# Mutations in a 70-residue minibinder against an HPr domain-containing protein

The target is an HPr domain-containing protein from Planctomycetales.

Target sequence: METGNQPKATRAVEVKNPQGLHLRPGEAFARTASEFKSTIEVISGDRRVDGKSLLDIATLGASQGTQLEIEAHGPDAEVAVEVLAKIVETTSVDELTKEP

Starting design, the first baseline: NSPSKESERKRLRMKSNVMQEGIDDVRKYGDKRILRYLMKELREMLKKHPKNKRLQRLGKELEEVEKEMQ

In silico complex, binder last:
Amino acid sequence: METGNQPKATRAVEVKNPQGLHLRPGEAFARTASEFKSTIEVISGDRRVDGKSLLDIATLGASQGTQLEIEAHGPDAEVAVEVLAKIVETTSVDELTKEP
Amino acid sequence: NSPSKESERKRLRMKSNVMQEGIDDVRKYGDKRILRYLMKELREMLKKHPKNKRLQRLGKELEEVEKEMQ
């Protein structure tokens, strides 16, 4: 493959969390995204936001059932979209945080 | 790339509304991770809009919530 392009990965997902990508699931998404070196964007229809910003994610208003795309560019892009997709597809915030 | 000034005002308004919802949520559920993210985001918004009175009030409210949780 040509080395002139950064690795790119995309993943289409459906929001399954009853709270949507609002505050608590949005924080988990943004915090996890910030651990990756890749740039992360979340696309919802015509809107494209920074996946590392809790407030930007929350402004999407992505409720349960919303179709999204996660797009990443960088050295860890494939791992990033896979991990982040699990957060979007998780039905409960408790499963994401797993508190005793 | 560079949205119009009206679009930037709309984004600031939307983010301020979400910030208010976030403060209410933290006060209700006590999630310190969300509190910390809201404080970080608010500081950056104030850097861009240091004289914005709504953001200043939100900042004071967040500080009060932080005190209540400690």
């Amino acid at each position: 493959m040509e080395t002139g392009n950064q690795p790119k990965a995309t993943r289409a997902v459906e929001v399954k969390n009853p709270q949507g990508l609002h505050l608590r699931p949005g924080e988990a998404f943004a915090r996890t995204a910030s651990e990756f070196k890749s740039t992360i964007e979340v696309i919802s229809g015509d809107r494209r936001v920074d996946g590392k910003s809790l407030l930007d994610i929350a402004t999407l208003g992505a409720s349960q059932g919303t179709q999204l795309e996660i797009e990443a560019h960088g050295p860890d892009a494939e791992v990033a979209v896979e991990v982040l997709a699990k957060i979007v597809e998780t039905t409960s915030v408790d499963e994401l945080t797993k508190e005793p | 790339n560079s949205p119009s000034k009206e679009s930037e005002r709309k984004r600031l308004r939307m983010k301020s509304n979400v910030m208010q919802e976030g403060i209410d949520d933290v006060r209700k559920y006590g999630d310190k991770r969300i509190l910390r993210y809201l404080m970080k985001e608010l500081r950056e918004m104030l850097k861009k809009h240091p004289k914005n009175k709504r953001l200043q009030r939100l900042g004071k409210e967040l500080e009060e919530v932080e005190k209540e949780m400690q």

Every structure described here is a computer model, and every binding effect is a prediction made by scoring those modelled interfaces, not a measurement.

## Arginine in place of Glu21 and tryptophan in place of Asp25

With arginine in place of Glu21 and tryptophan in place of Asp25, both in helix 1, the variant is predicted to bind worse than the baseline. Neither protein has a confidently modelled placement on the target, so the contacts cannot explain the loss. The pair swaps two acidic side chains for a basic one and a large aromatic one. The baseline is kept.

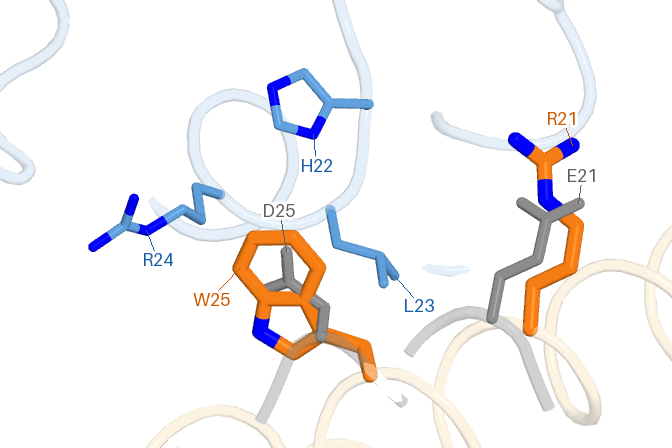
Close-up of tryptophan in place of Asp25 and arginine in place of Glu21, with the old side chains gray, the new ones orange and the target's His22, Leu23 and Arg24 blue. Throughout, dashed lines are the polar contacts of just the one model drawn; the description keeps to bonds found in a majority of the models.

## Glutamate in place of Arg11 and glutamine in place of Glu21

Glutamate in place of Arg11 and glutamine in place of Glu21, again in helix 1, leave predicted binding about level with the baseline. In the variant's model, Glu11 lies near the target's Asp56, a pairing of like charges that probably offers no attraction. Gln21 only grazes the target's Leu23. The baseline's own contacts are not confidently modelled, so no contact can be called gained or lost. Neither mutation is carried forward.

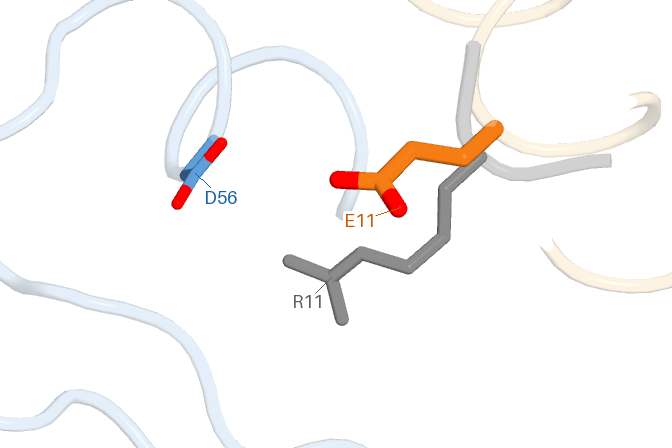
Close-up of glutamate in place of Arg11, with the target's Asp56.

## Tryptophan in place of Lys15 and tryptophan in place of Val18

Tryptophan in place of both Lys15 and Val18 in helix 1 is disfavored by the calculation. The mutations remove a positive charge and a compact hydrophobic side chain, putting a bulky aromatic ring at each position. Size may count against them, but without a dependable interface before or after, that remains a guess. The baseline does not change.

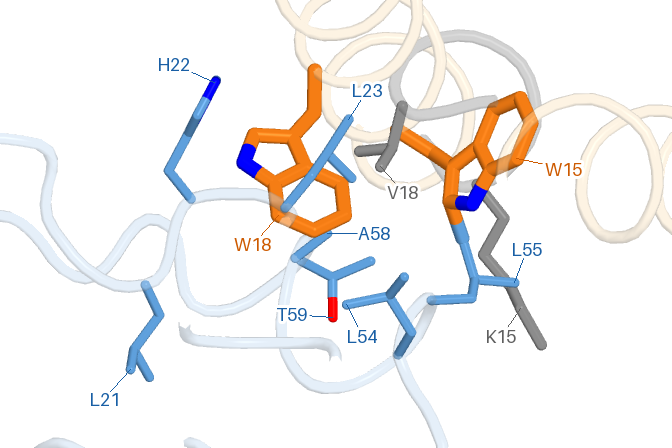
Close-up of tryptophan in place of Val18 and of Lys15, with the target's Leu21, His22, Leu23, Leu54, Leu55, Ala58 and Thr59.

## Leucine in place of Met14 and glycine in place of Tyr29

Predicted binding is essentially unchanged by leucine in place of Met14 and glycine in place of Tyr29, near the middle and the end of helix 1. Leu14 rests against the target's Thr59, while Gly29, with no side chain to offer, makes no lasting contact. One hydrophobic residue replaces another at position 14, which may be why little is disturbed there. The baseline stands.

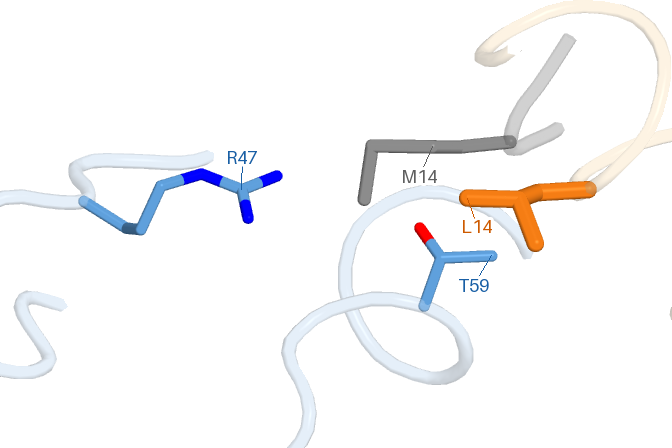
Close-up of leucine in place of Met14, with the target's Arg47 and Thr59.

## Phenylalanine in place of Met14 and asparagine in place of Gly22

The variant with phenylalanine in place of Met14 and asparagine in place of Gly22, both in helix 1, comes out behind in the prediction. Phenylalanine brings a rigid ring where methionine is flexible, and asparagine adds a polar side chain where there was none. The model gives no reliable contacts for either, so the loss cannot be assigned to one of them. Both are dropped.

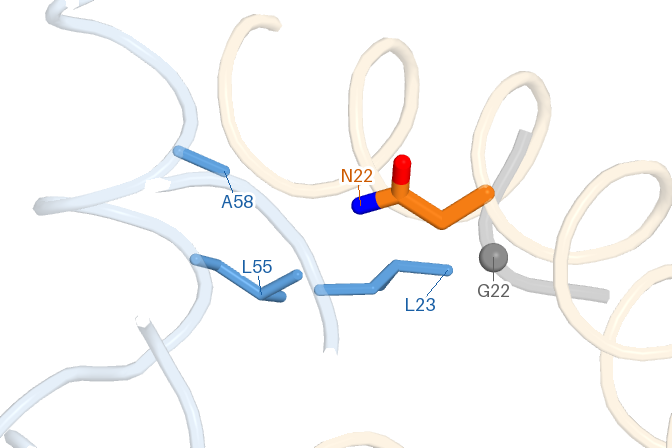
Close-up of asparagine in place of Gly22, with the target's Leu23, Leu55 and Ala58.

## Valine in place of Asp25 and asparagine in place of Arg33

Valine in place of Asp25 in helix 1, with asparagine in place of Arg33 at the start of helix 2, gives no clear change in predicted binding. Val25 lies against the target's Arg24, and Asn33 against the target's Glu27. Valine cannot pair with arginine's charge, which may limit what its contact is worth. The baseline is retained.

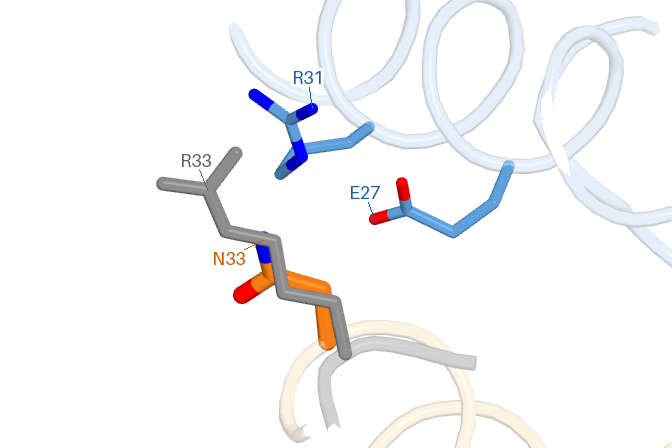
Close-up of asparagine in place of Arg33, with the target's Glu27 and Arg31.

## Glutamate in place of Lys15 and aspartate in place of Glu41

Glutamate in place of Lys15 in helix 1 and aspartate in place of Glu41 in helix 2 are together predicted to diminish binding. The first reverses a charge; the second keeps the charge but shortens the side chain. No confident interface is modelled for the variant or the baseline, so the contacts leave the result unexplained. The search continues from the same baseline.

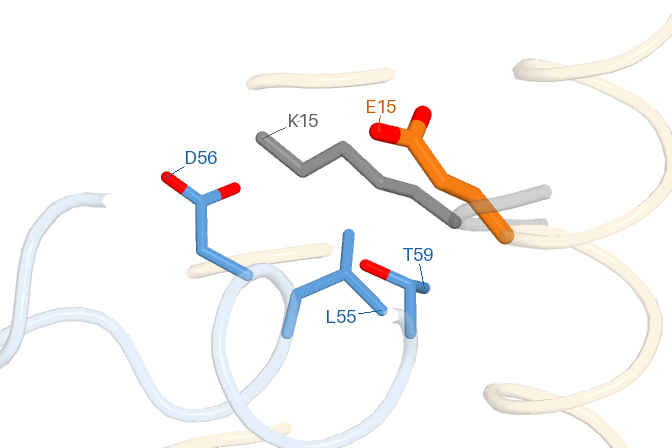
Close-up of glutamate in place of Lys15, with the target's Leu55, Asp56 and Thr59.

## Leucine in place of Ile34 and arginine in place of Tyr37

Leucine in place of Ile34 and arginine in place of Tyr37, both in helix 2, are predicted to boost binding by a large margin. The variant has modelled contacts where the baseline had no dependable ones. Leu34 lies against the target's Glu27. Arg37 reaches the target's Glu27, Ala30 and Leu54, and its side chain hydrogen-bonds to the backbone of Lys52. A long, charged side chain beside an acidic residue plausibly helps, though the two mutations are not separated. Both are carried forward into the new baseline.

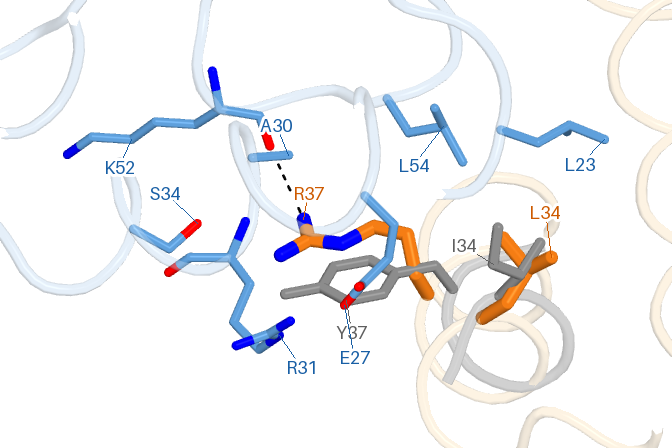
Close-up of arginine in place of Tyr37 and leucine in place of Ile34, with the target's Leu23, Glu27, Ala30, Arg31, Ser34, Lys52 and Leu54.

## Glutamine in place of Lys15 and aspartate in place of Glu41

Against this new baseline, glutamine in place of Lys15 and aspartate in place of Glu41 make predicted binding far weaker. Lys15 had formed a salt bridge with the target's Asp56 and rested against Leu55 and Thr59; Gln15 keeps only a hydrogen bond to Asp56. Glu41 had hydrogen-bonded to Ser53 and to the backbone of Leu54 and Leu55, whereas Asp41 merely touches Leu55. The losses fit a neutral side chain at one position and a shorter one at the other. Neither is kept.

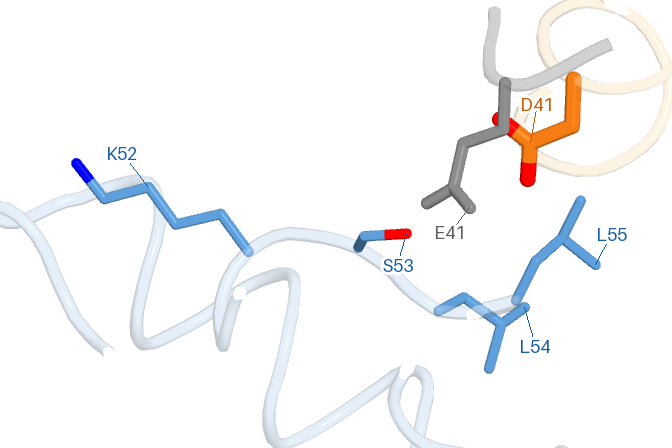
Close-up of aspartate in place of Glu41, with the target's Lys52, Ser53, Leu54 and Leu55.

## Valine in place of Arg11 and valine in place of Glu41

Valine in place of both Arg11 and Glu41 is strongly disfavored by the calculation. Arg11 had sat near the target's Arg47, a like-charge pairing, and Val11 makes no lasting contact. At position 41 the hydrogen bonds disappear and only contact with the target's Leu55 remains. Valine's inability to form those bonds is a likely contributor, although the salt bridge between Asp25 and the target's Arg24 is lost as well. The baseline holds.

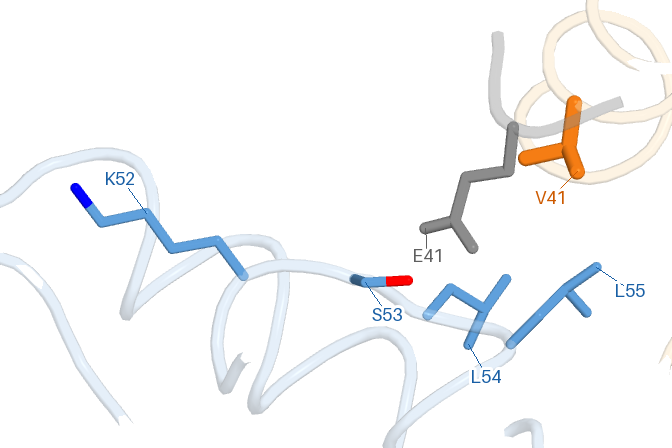
Close-up of valine in place of Glu41, with the target's Lys52, Ser53, Leu54 and Leu55.

## Methionine in place of Arg11 and glycine in place of Arg33

The variant carrying methionine in place of Arg11 and glycine in place of Arg33 is predicted to bind worse. Met11 gains contact with the target's Thr59, but Lys15 loses its own contact there. Arg33 had rested against the target's Arg31 despite their like charges; Gly33 just brushes Glu27. Losing a side chain's worth of contact may outweigh relief from the repulsion. The baseline remains in place.

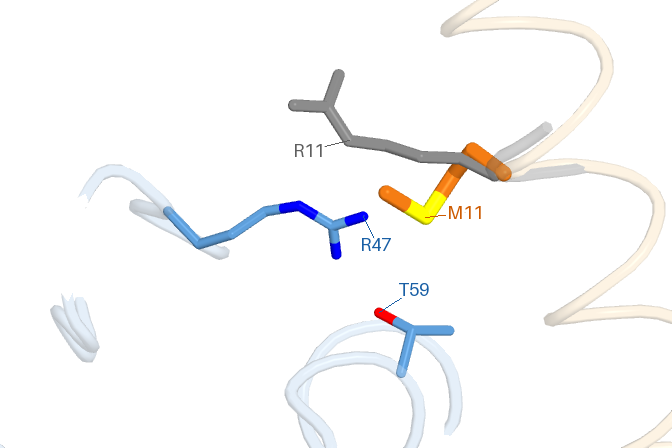
Close-up of methionine in place of Arg11, with the target's Arg47 and Thr59.

## Tyrosine in place of Arg11 and glutamate in place of Leu38

Tyrosine in place of Arg11 and glutamate in place of Leu38 in helix 2 leave the variant far behind in the prediction, and its interface is no longer confidently modelled. In the baseline, Leu38 lightly touches the target's Leu54 and Leu55. A charged side chain suits such hydrophobic neighbors poorly, which may contribute, but the effect of Tyr11 cannot be separated from it. Both mutations are discarded.

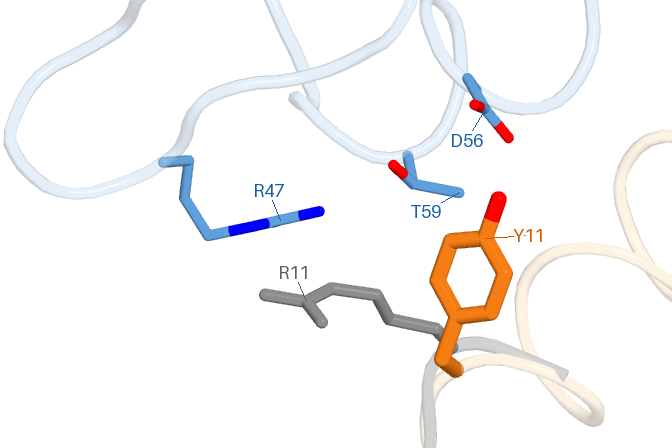
Close-up of tyrosine in place of Arg11, the variant laid onto the earlier design's pose, with the target's Arg47, Asp56 and Thr59.

## Valine in place of Leu12 and asparagine in place of Arg33

Valine in place of Leu12 in helix 1, together with asparagine in place of Arg33, comes out ahead in the prediction. Position 12 has no lasting target contact before or after. Asn33 still rests against the target's Arg31, now without a like charge facing it, and this is a plausible source of the gain. Arg37 also picks up a hydrogen bond to the backbone of the target's Ala30. The baseline now includes both mutations.

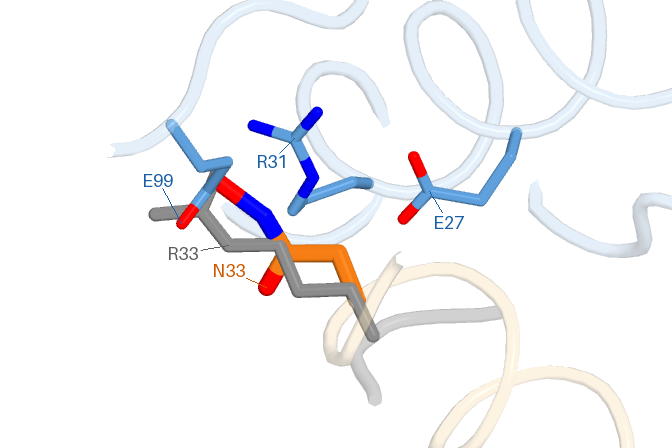
Close-up of asparagine in place of Arg33, with the target's Glu27, Arg31 and Glu99.

## Asparagine in place of Asp31 and alanine in place of Glu41

With asparagine in place of Asp31, in the loop between helices 1 and 2, and alanine in place of Glu41, predicted binding is much weaker. Asp31 had only skimmed the target's Arg24, and Asn31 makes no lasting contact. Ala41 keeps contact with the target's Leu55 but none of the hydrogen bonds to Ser53, Leu54 and Leu55. That loss of polar reach probably matters, though the mutations were made together. The variant is set aside.

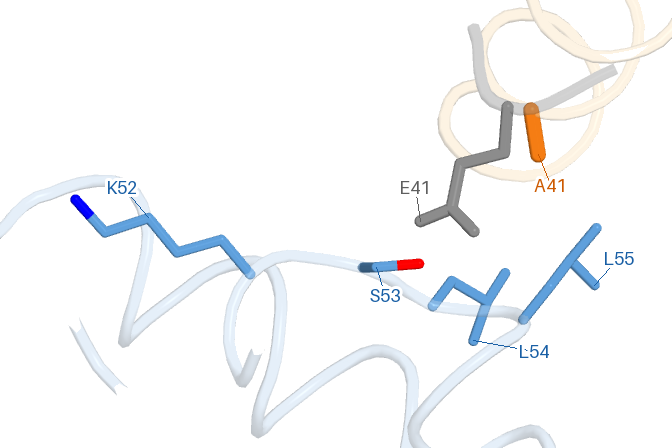
Close-up of alanine in place of Glu41, with the target's Lys52, Ser53, Leu54 and Leu55.

## Methionine in place of Arg11 and isoleucine in place of Asp25

Methionine in place of Arg11 and isoleucine in place of Asp25 produce no meaningful shift in predicted binding. Ile25 rests against the target's Leu23 and Arg24 but gives up Asp25's salt bridge with Arg24. Binder residue Asp31 forms a salt bridge with that same arginine instead, which may compensate. Met11 makes only light contact with the target's Arg47 and Thr59. The baseline is unchanged.

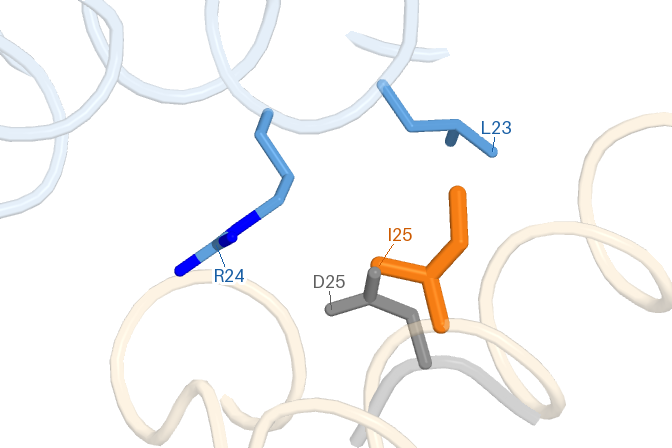
Close-up of isoleucine in place of Asp25, with the target's Leu23 and Arg24.

## Alanine in place of Met19 and tyrosine in place of Asp25

Alanine in place of Met19 in helix 1 and tyrosine in place of Asp25 score level with the baseline. Tyr25 touches the target's Leu23 and Arg24 and hydrogen-bonds to Arg24, which may partly replace the lost salt bridge. The smaller Ala19 has only slight contact with the target's Leu55, where Met19 had rested more fully. With no predicted gain, neither is adopted.

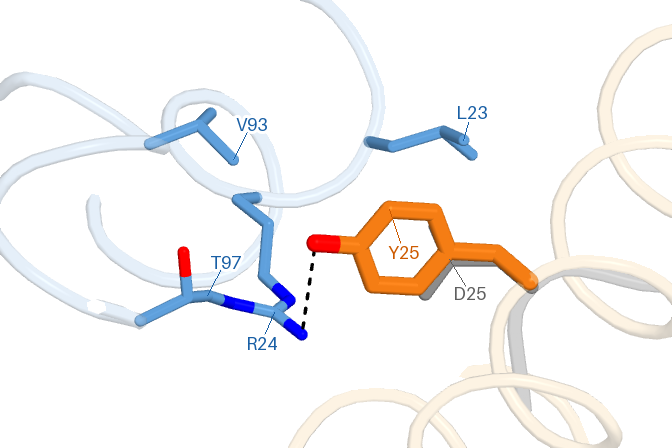
Close-up of tyrosine in place of Asp25, with the target's Leu23, Arg24, Val93 and Thr97.

## Phenylalanine in place of Tyr29 and aspartate in place of Asn33

Phenylalanine in place of Tyr29 and aspartate in place of Asn33 are predicted to weaken binding. Phe29 keeps the contact with the target's Arg24 that Tyr29 made. Asp33 only skims the target's Glu27 and Arg31, and no salt bridge with Arg31 appears in the model. The thinner contact at position 33 may account for part of the loss. The baseline keeps Tyr29 and Asn33.

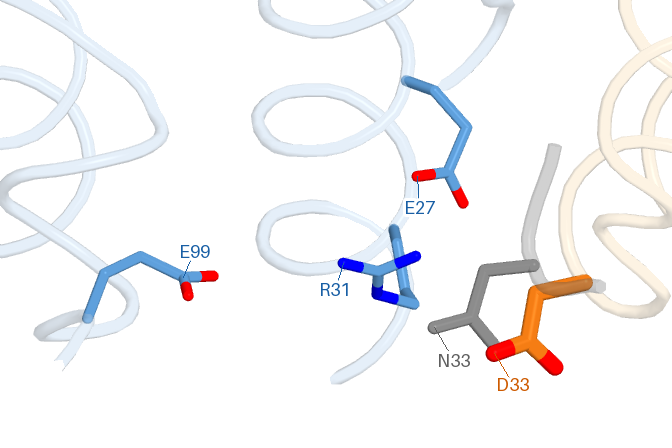
Close-up of aspartate in place of Asn33, with the target's Glu27, Arg31 and Glu99.

## Isoleucine in place of Val18 and glutamine in place of Glu61

Isoleucine in place of Val18 and glutamine in place of Glu61 in helix 3 are predicted to bind better than the baseline. Ile18 keeps Val18's contacts with the target's His22, Leu55 and Ala58 and adds Thr59, consistent with its slightly larger hydrophobic side chain. Position 61 makes no lasting contact in either model, so its share is unknown. Both mutations enter the baseline.

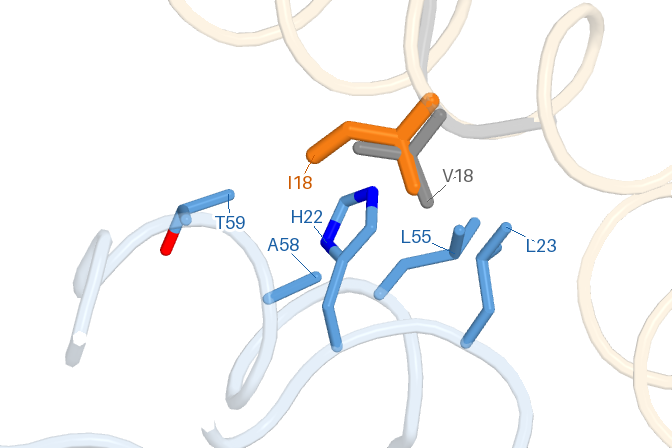
Close-up of isoleucine in place of Val18, with the target's His22, Leu23, Leu55, Ala58 and Thr59.

## Phenylalanine in place of Asp25 and leucine in place of Glu41

Phenylalanine in place of Asp25 and leucine in place of Glu41 are predicted to diminish binding severely, and the model no longer places the variant with confidence. The baseline's Asp25 pairs with the target's Arg24, and its Glu41 hydrogen-bonds around Ser53 to Leu55. Neither hydrophobic replacement can supply a charge or a side-chain hydrogen bond, a likely but unseparated cause. The baseline is left as it was.

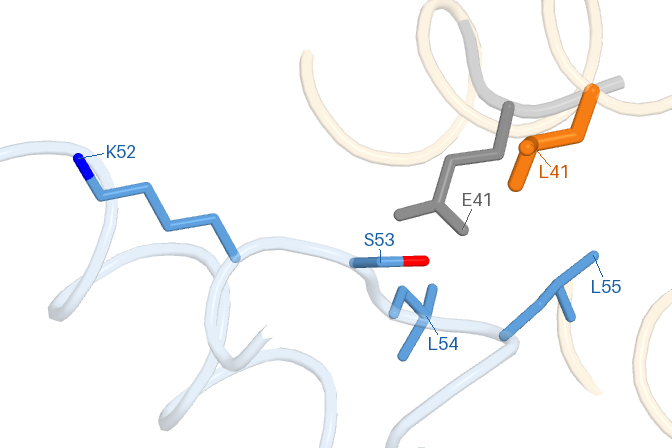
Close-up of leucine in place of Glu41, with the target's Lys52, Ser53, Leu54 and Leu55.

## The best design overall

The best design is the baseline that gained Ile18 and Gln61. It also carries Val12, Asn33, Leu34 and Arg37, and is predicted to bind far better than the starting design, through a confidently modelled interface.

Final sequence: NSPSKESERKRVRMKSNIMQEGIDDVRKYGDKNLLRRLMKELREMLKKHPKNKRLQRLGKQLEEVEKEMQ

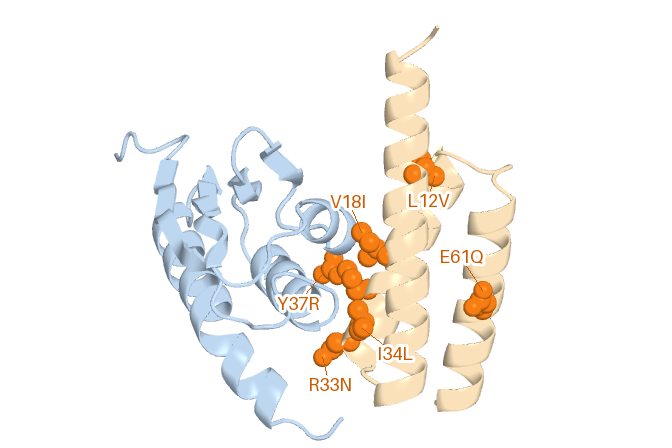
The whole final complex, with the target pale blue, the binder pale orange, and the side chains that differ from the start shown as orange spheres.

## What this target wants from a binder

The predictions favor a binder whose first two helices combine well-placed charges with modest hydrophobic side chains.

Position 41 gives the most consistent signal. Glutamate hydrogen-bonds to the target's Ser53 and to the backbone of Leu54 and Leu55, and every variant that replaces it, even with aspartate, is predicted to bind worse. Each also changed a second residue, so the size of its own effect is uncertain. At position 15, lysine suits the target's Asp56; tryptophan, glutamate and glutamine all appear in disfavored variants.

At position 37, the long, basic arginine fits beside the target's Glu27 and hydrogen-bonds to nearby backbone. It arrived together with Leu34, so the credit is shared. At position 33, the predictions favor a small polar side chain such as asparagine, which touches the target's Arg31 without repelling it. Glycine and aspartate make less contact there and appear in weaker variants.

Position 18 favors a compact hydrophobic residue, with isoleucine in the best design and tryptophan in a disfavored variant. Met14 and Met19 add hydrophobic contact with the target's Thr59 and Leu55, although Leu14 and Ala19 appear in variants with no clear change.

Position 25 is more forgiving. Aspartate pairs with the target's Arg24, yet variants with valine, isoleucine or tyrosine hold level, while those with tryptophan or phenylalanine fall behind alongside other mutations. Position 11 remains unsettled, since its replacements range from neutral to strongly disfavored, always with a partner.

The main things to avoid are losing the acidic reach at position 41, losing the positive charge at position 15, and placing arginine at position 33 opposite the target's Arg31.